# Mutating a nanobody against a Sphingobacteriales response regulator

The nanobody covered a mostly helical face of its target, a response regulator transcription factor from Sphingobacteriales. This surface mixes exposed hydrophobic side chains with acidic ones and extends onto neighbouring loops. All structures and binding effects described here were inferred by computation, not observed in experiments.

Target sequence: MVKRILIIEDDPGILELLYFIFETEGYKVDGFLKGKSAADITLLKPDLIILDIRIEGFAQTGDQICADLKAIIPPYNTPVLLLSAEKNLSQLAAACFSDSFLAKPFDLNTLLKRVSELAA

Starting nanobody: EVQLVESGGGVVQPGGSLRLSCAASGSVSSNYVMAWYRQAPGKQRELVALIASDGNALSADSVKGRFTISRVNAKDTVYLQMNSLRPEDTALYYCYMYLFYRSDTSEYWGQGTLVTVSS

Computed backbone of the complex, before any changes:
């Protein structure tokens, strides 16, 4: 069964790279330039969620969306990876209980390894 | 229908440089990523570098700092500048195009151009 990765990334070029990287590895990507609430994300039933922290024109940051996902009752178990250039990324990831994080600019092999471990 | 034509391969001594080009022709009407792959004898094909339509680029660890991918969108052409070449860079180099938001044919491959690094 094909694993689905939902990505919220407002940089079109980075989103293009992520589409290439994951779809050529056999994942199905649902990529969005605009933000989505935790409720909207769960309706799409992804196997992995990748969130930028800064999302242009949206009321929530990616760490806030992650916190909402982690607060769902009964527990919502889809892993969340934060992918961001924010200097305090590790602190934000810890505070929202993301499953992992990766700084931009990112290393291709590190990204693929992180995602394969999370989507397993 | 898209066709990819590579050029620039050849024989070079260790430490030398080569510049590969790949020109796309045909009906290119979507956003696309251009990439270079390589396959050495007896090895699996591996991604070398990729570049988005706006110039955002990534390189594999094995070539980082030595190879640079670039593109000229007006020509639908991607380049791979290869510096500080090593014998382990010897491979058949393939141009690759990935078209987003297509339900049918979303990828195209060139025929490859051979790079040989030998003393």
């Amino acid at each position: 069964m094909v694993k689905r990765i939902l990505i919220i990334e407002d940089d079109p070029g980075i989103l293009e790279l992520l589409y290439f990287i994951f779809e050529t590895e056999g994942y199905k990507v649902d990529g969005f330039l605009k933000g989505k609430s935790a409720a909207d994300i769960t309706l799409l039933k992804p196997d992995l969620i990748i969130l930028d922290i800064r999302i242009e024109g949206f009321a929530q940051t990616g760490d806030q969306i992650c916190a909402d996902l982690k607060a769902i009752i009964p527990p919502y178990n889809t892993p969340v990876l934060l992918l961001s250039a924010e200097k305090n990324l590790s602190q934000l990831a810890a505070a929202c209980f993301s499953d992992s994080f990766l700084a931009k600019p990112f290393d291709l092999n590190t990204l693929l390894k992180r995602v394969s471990e999370l989507a397993a | 229908e898209v066709q990819l034509v590579e050029s620039g391969g050849g024989v070079v001594q260790p430490g030398g440089s080569l510049r590969l080009s790949c020109a796309a022709s045909g009906s290119v009407s979507s956003n696309y990523v251009m990439a270079w792959y390589r396959q050495a004898p007896g090895k699996q094909r591996e991604l070398v570098a990729l570049i988005a339509s706006d110039g955002n680029a990534l390189s594999a660890d094995s070539v980082k700092g030595r190879f640079t991918i670039s593109r000229v969108n007006a020509k639908d052409t991607v380049y791979l500048q290869m510096n500080s070449l090593r014998p382990e860079d010897t491979a058949l180099y393939y141009c690759y195009m990935y078209l987003f938001y297509r339900s049918d044919t979303s990828e195209y491959w060139g025929q490859g151009t051979l790079v040989t690094v030998s003393s």

Numbering is sequential along each chain, with no antibody scheme. Every mutation was in the nanobody, and each step was made from, and compared with, the best design so far.

1. D54Y/N56D, both in CDR2, was predicted to be severely damaging. Asp54 had hydrogen-bonded to the backbone of target Gly13, despite lying near the like-charged target Asp11, and Asn56 had rested on target Leu17. The variant could not be placed reliably, and this step could not separate the two mutations.

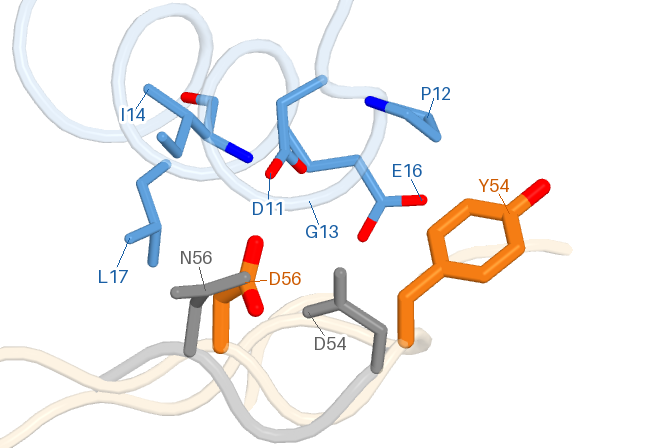
D54Y and N56D near target Asp11, Gly13 and Leu17, with old side chains gray, new ones orange and target residues blue. Dashes in these pictures mark polar contacts in a single prediction; only those that persist from model to model count as bonds in the text.

2. Y32H/S53N/Y98M was also predicted to be very damaging. Tyr32 in CDR1 had only grazed target Glu16, but Ser53 in CDR2 had hydrogen-bonded to it. Tyr98 in CDR3 had lain against target Phe20, Glu23 and Thr24, hydrogen-bonding to Glu23. No dependable complex emerged, possibly because these polar contacts were disturbed together.

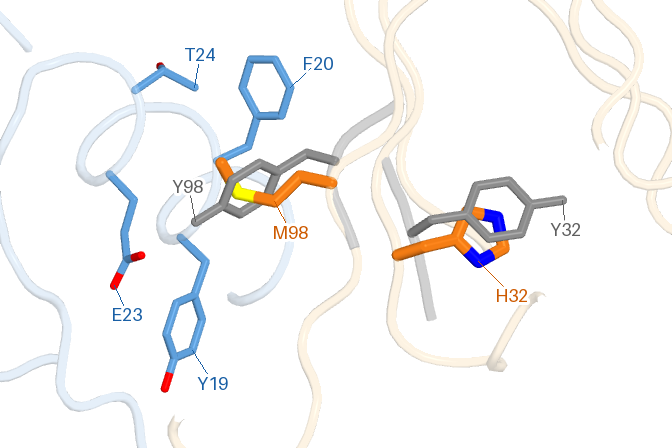
Y98M and Y32H, with target Tyr19, Phe20, Glu23 and Thr24.

3. The prediction for V28I/N56D was strongly damaging, with no settled binding mode. Val28 in CDR1 had made no consistent contact, so suspicion fell on the charge introduced where Asn56 met target Leu17.

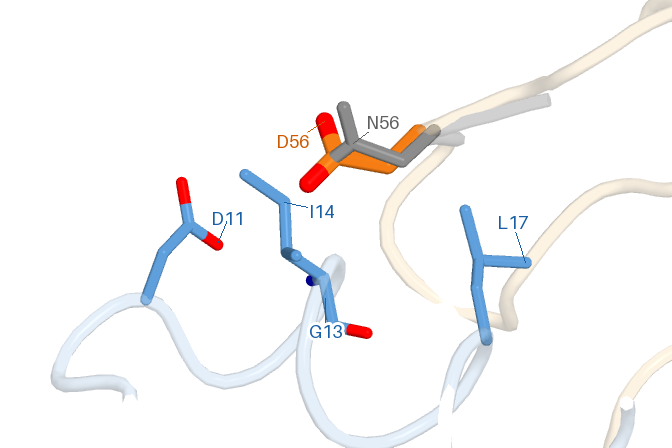
N56D, with target Asp11, Gly13, Ile14 and Leu17.

4. N56D alone was predicted to be severely damaging, again leaving the placement uncertain. It was therefore sufficient to account for steps 1 and 3. Aspartate is about the size of asparagine, but its charge probably sat poorly against target Leu17, close to both the nanobody's Asp54 and the target's Asp11.

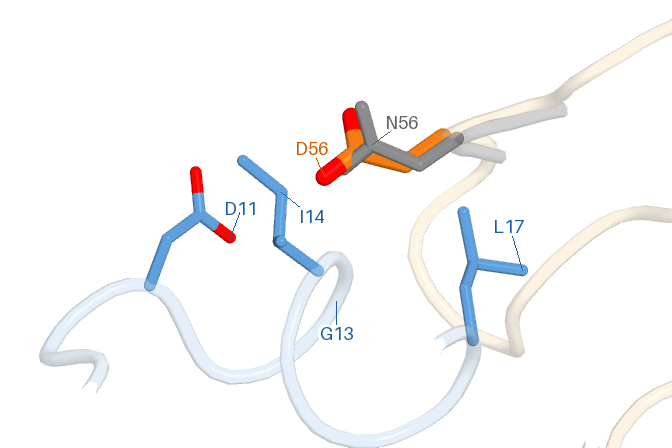
The single mutation N56D beside target Asp11, Gly13, Ile14 and Leu17.

5. V28I/A57S was predicted to be tolerated, with essentially no change. Ile28 stayed clear of the target, and Ser57 in CDR2 brushed target Leu17 as alanine had. Both positions seemed peripheral, although the nanobody's Tyr98 lost its packing against target Thr24. The starting design remained the best so far.

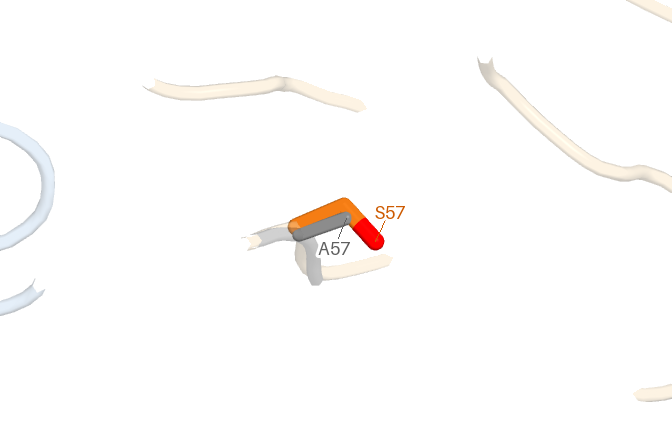
A57S, with no target residue near enough to be drawn.

6. V33P/I51T/L58P was predicted to be highly damaging. Val33 in CDR1 had sat against target Glu16 and Phe20. In CDR2, Leu58 had covered target Leu17 and Phe106, while Ile51 only skimmed Leu17. The variant had no convincing orientation. Prolines may have distorted the backbone supporting these contacts, but no single cause was isolated.

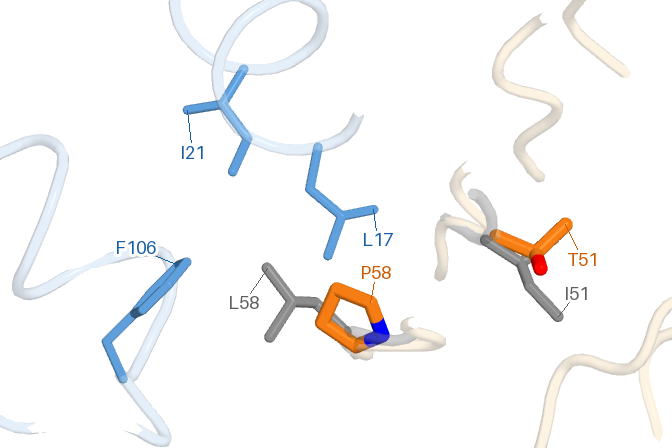
L58P and I51T laid onto the earlier design's pose, with target Leu17, Ile21 and Phe106.

7. For N31R/L58F, the predicted effect was again very damaging, with no reliable complex. Asn31 in CDR1 had been in marginal contact with target Glu16, which arginine might have complemented. Phenylalanine kept position 58 hydrophobic, but its rigid ring may have fitted target Leu17 and Phe106 poorly. Either mutation could have been responsible.

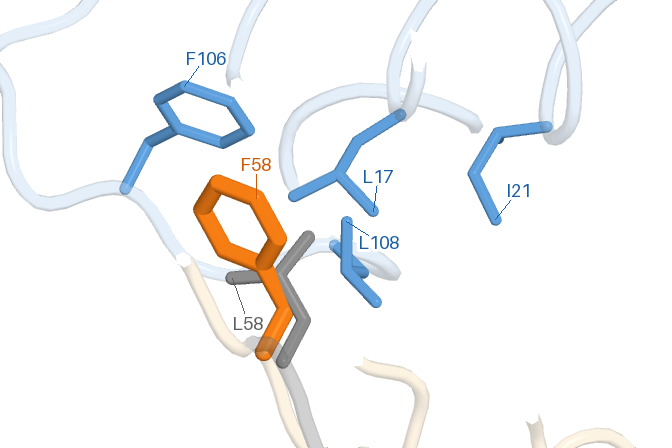
L58F among target Leu17, Ile21, Phe106 and Leu108.

8. Y32N/A52S/D54Y was predicted to be advantageous and became the best design so far. Asn32 still only grazed target Glu16, and Ser52 in CDR2 kept alanine's contacts with target Gly13, Glu16 and Leu17. Tyr54 gave up aspartate's hydrogen bond and its repulsion with target Asp11, lying instead across target Pro12, Gly13 and Glu16. Glycine leaves room for a ring to approach the helix, so this was a plausible source of the gain, though it was not isolated. The nanobody's Ala35 lost contact with target Phe20.

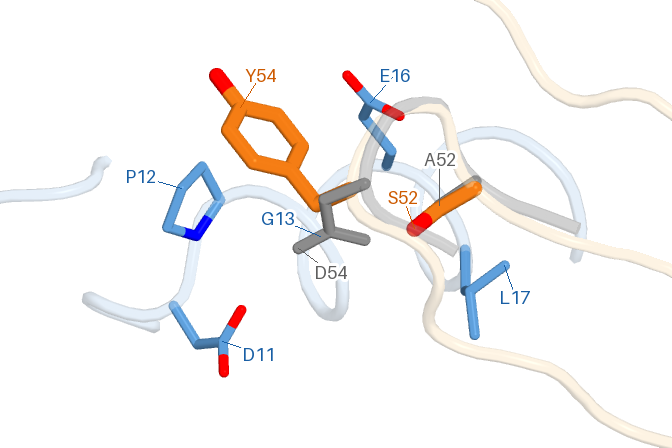
A52S and D54Y, with target Asp11, Pro12, Gly13, Glu16 and Leu17.

9. On this new background, N56D was predicted to be damaging, though less so than before. Asn56 had rested on target Gly13 and Leu17. Aspartate kept those contacts and reached target Ile14, but brought a negative charge near target Asp11. That repulsion may have outweighed the extra packing here.

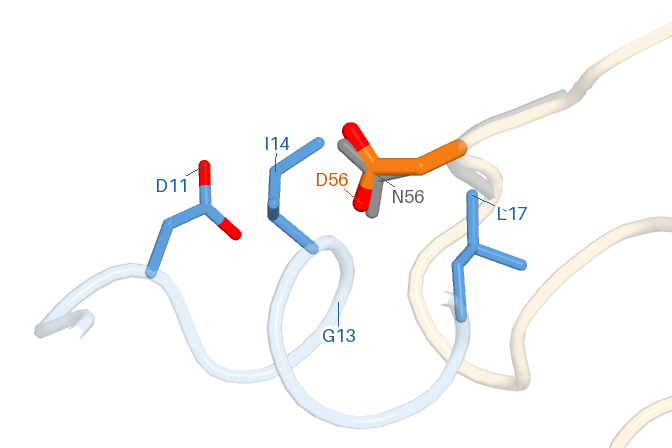
N56D next to target Asp11, Gly13, Ile14 and Leu17.

10. S52G/Y96F/Y98D was predicted to be severely damaging, and its position on the target was unresolved. Glycine removed the side chain that had nestled against target Gly13, Glu16 and Leu17. In CDR3, Phe96 retained the ring that had met target Phe20, whereas Asp98 put an acid where tyrosine had hydrogen-bonded to target Glu23. Lost packing and repulsion could both have contributed.

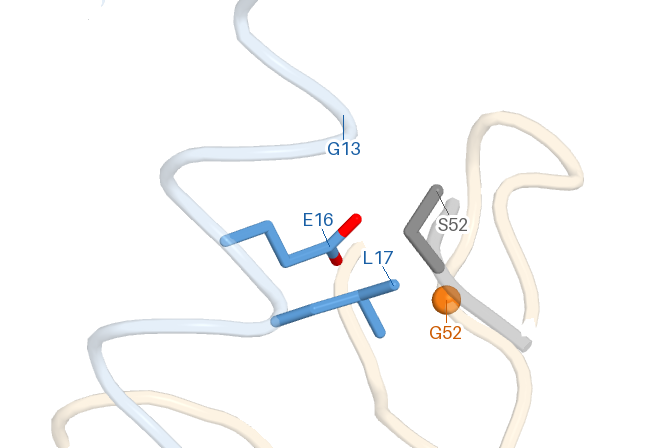
S52G, with target Gly13, Glu16 and Leu17.

11. Y54M/L58D proved highly damaging in the prediction, giving no trustworthy arrangement. Methionine replaced the flat ring lying on target Pro12, Gly13 and Glu16. Aspartate placed a charge where leucine had covered target Leu17 and Phe106, which seemed chemically the greater liability, although the two were not tested separately.

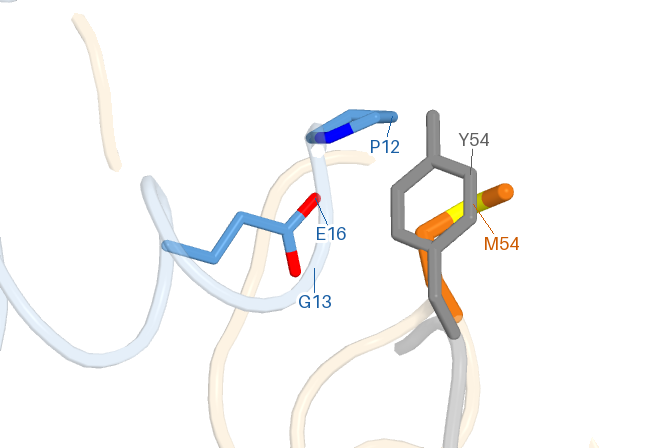
Y54M, with target Pro12, Gly13 and Glu16.

12. S53Y by itself was predicted to be severely damaging. The backbone hydrogen bond to target Glu16 survived, but the one made by the serine side chain disappeared. A short hydroxyl group evidently suited this carboxylate, and tyrosine probably held its own hydroxyl too far out to substitute.

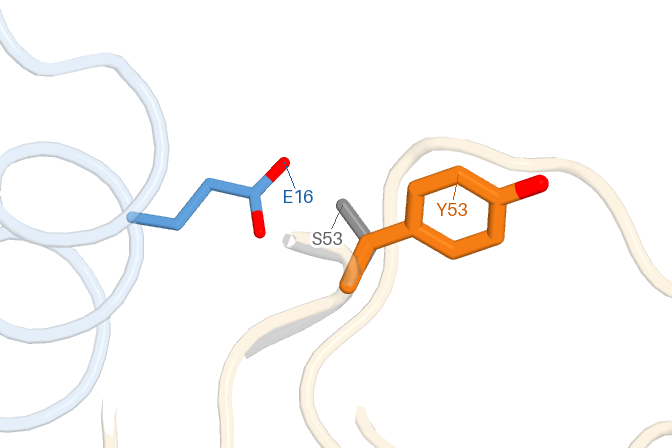
S53Y beside target Glu16.

13. N56D/S106A was predicted to be advantageous, and both mutations were carried forward. Asp56 behaved as in step 9, adding target Ile14 to its Gly13 and Leu17 contacts while remaining near target Asp11. The nanobody's Ala35 regained target Phe20. Only S106A in CDR3 distinguished this variant from step 9, yet neither serine nor alanine contacted the target consistently. The contacts left the reversal largely unexplained, though an indirect effect on loop conformation was possible.

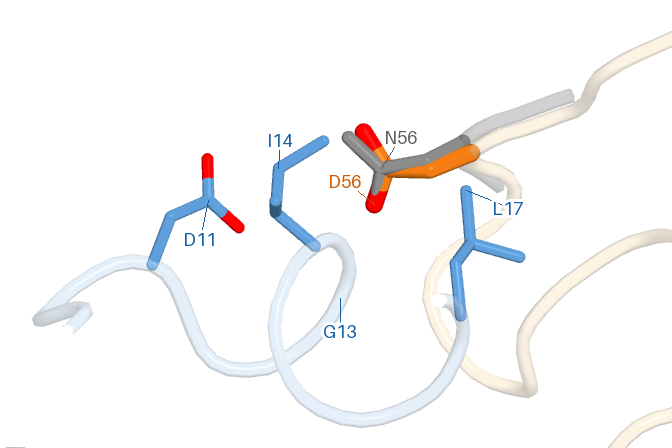
N56D, shown with target Asp11, Gly13, Ile14 and Leu17.

14. The conservative mutation Y98F was predicted to be damaging. Phenylalanine still lay against target Phe20, but lost tyrosine's hydrogen bond to target Glu23 and its packing on Glu23 and Thr24. Since only a hydroxyl was removed, that group probably anchored the ring at the polar edge of the hydrophobic patch.

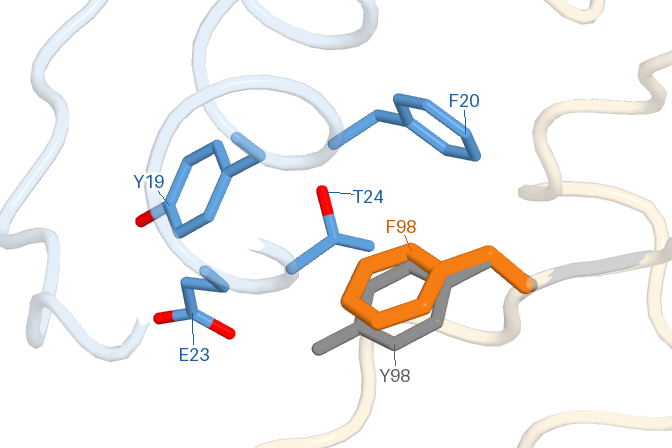
Y98F, with target Tyr19, Phe20, Glu23 and Thr24.

15. Y98E/Y101L/D104G, all in CDR3, was predicted to be very damaging, with no well-defined complex. Tyr101 and Asp104 had no persistent target contacts in the best design so far. Glu98 lacked the ring that had covered target Phe20 and probably repelled target Glu23, although changes in loop shape could also have mattered.

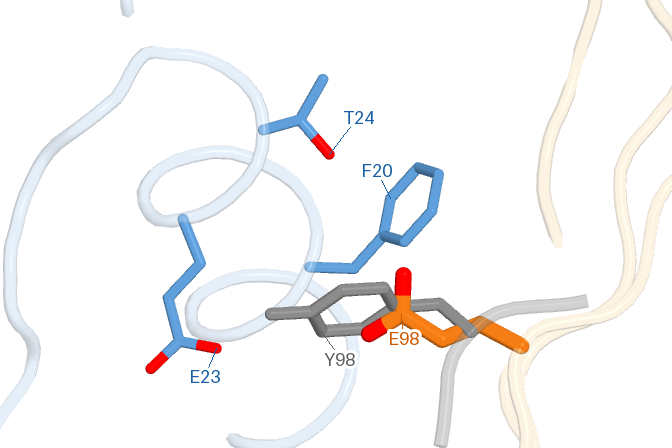
Y98E, with target Phe20, Glu23 and Thr24.

16. F100P in CDR3 was predicted to be advantageous and was retained. Phe100 had leaned on target Glu16 and Tyr19. The smaller proline kept only Tyr19, while the nanobody's neighbouring Tyr101 gained packing against target Glu16. Proline may have stiffened the loop in a useful shape and made room for that tyrosine.

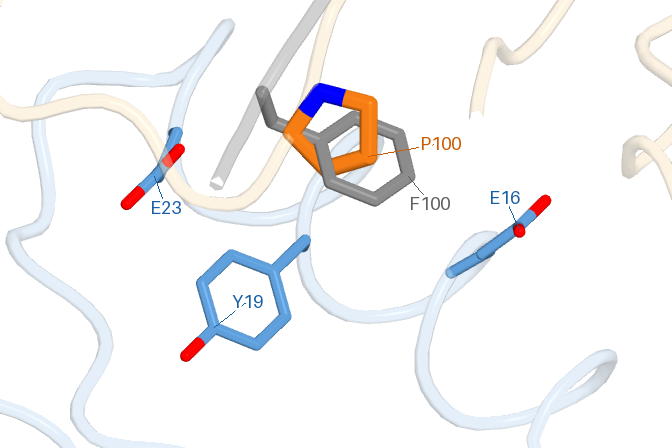
F100P, with target Glu16, Tyr19 and Glu23.

17. V33Q/L58W/Y101M was predicted to be strongly damaging and could not be positioned with confidence. Glutamine put a longer, polar side chain where valine had met target Glu16 and Phe20. Tryptophan added bulk at target Leu17 and Phe106, and methionine removed the ring lying against target Glu16 and Tyr19. Any of these could have upset the fit.

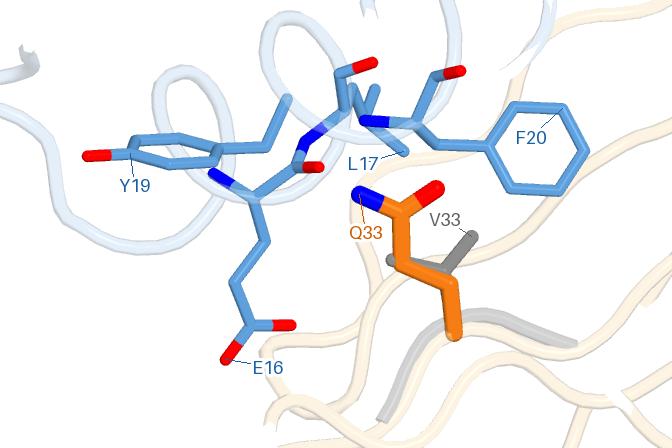
V33Q laid onto the earlier design's pose, with target Glu16, Leu17, Tyr19 and Phe20.

The best design overall came from step 16 and carried Y32N/A52S/D54Y/N56D/F100P/S106A. It was predicted to be far better than the start, with a confidently modelled interface.

Final nanobody: EVQLVESGGGVVQPGGSLRLSCAASGSVSSNNVMAWYRQAPGKQRELVALISSYGDALSADSVKGRFTISRVNAKDTVYLQMNSLRPEDTALYYCYMYLPYRSDTAEYWGQGTLVTVSS

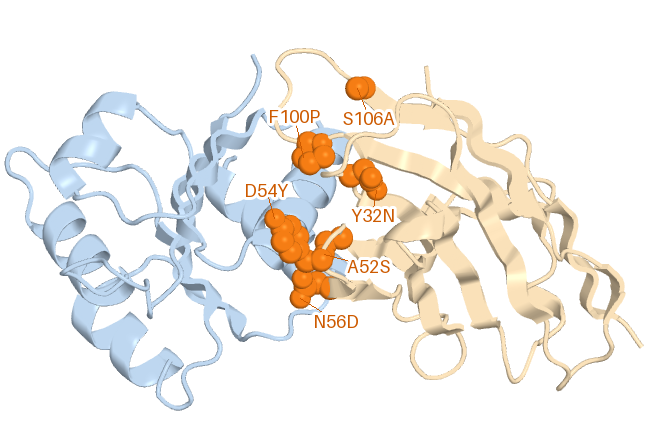
The final complex, with the target pale blue, the nanobody pale orange and side chains that differ from the start as orange spheres.

The predictions favored hydrophobic cover for target Leu17, Phe20, Phe106 and Leu108, supplied by the nanobody's Val33, Ala35, Tyr37, Leu47, Leu50, Leu58, Tyr96 and Tyr98. Around that core, they favored hydrogen-bond donors for the target's acids. The clearest cases were the nanobody's small Ser53 at target Glu16 and its Tyr98, hydroxyl included, at target Glu23. The nanobody's Asn31 also bonded to target Glu16, and its Lys64 paired with target Asp107, though neither was tested alone.

At the edges, the favored nanobody had a small residue at 52, tyrosine at 54 over target Pro12 and Gly13, and proline at 100 with Tyr101 against target Tyr19. The predictions argued against bulk at 53 and against replacing Tyr98. Replacing Val33 or Leu58 also looked risky, though only in combination with other mutations. Acids near the target's own acids called for caution: Asp56 was favored only with Ala106, on the background from step 8.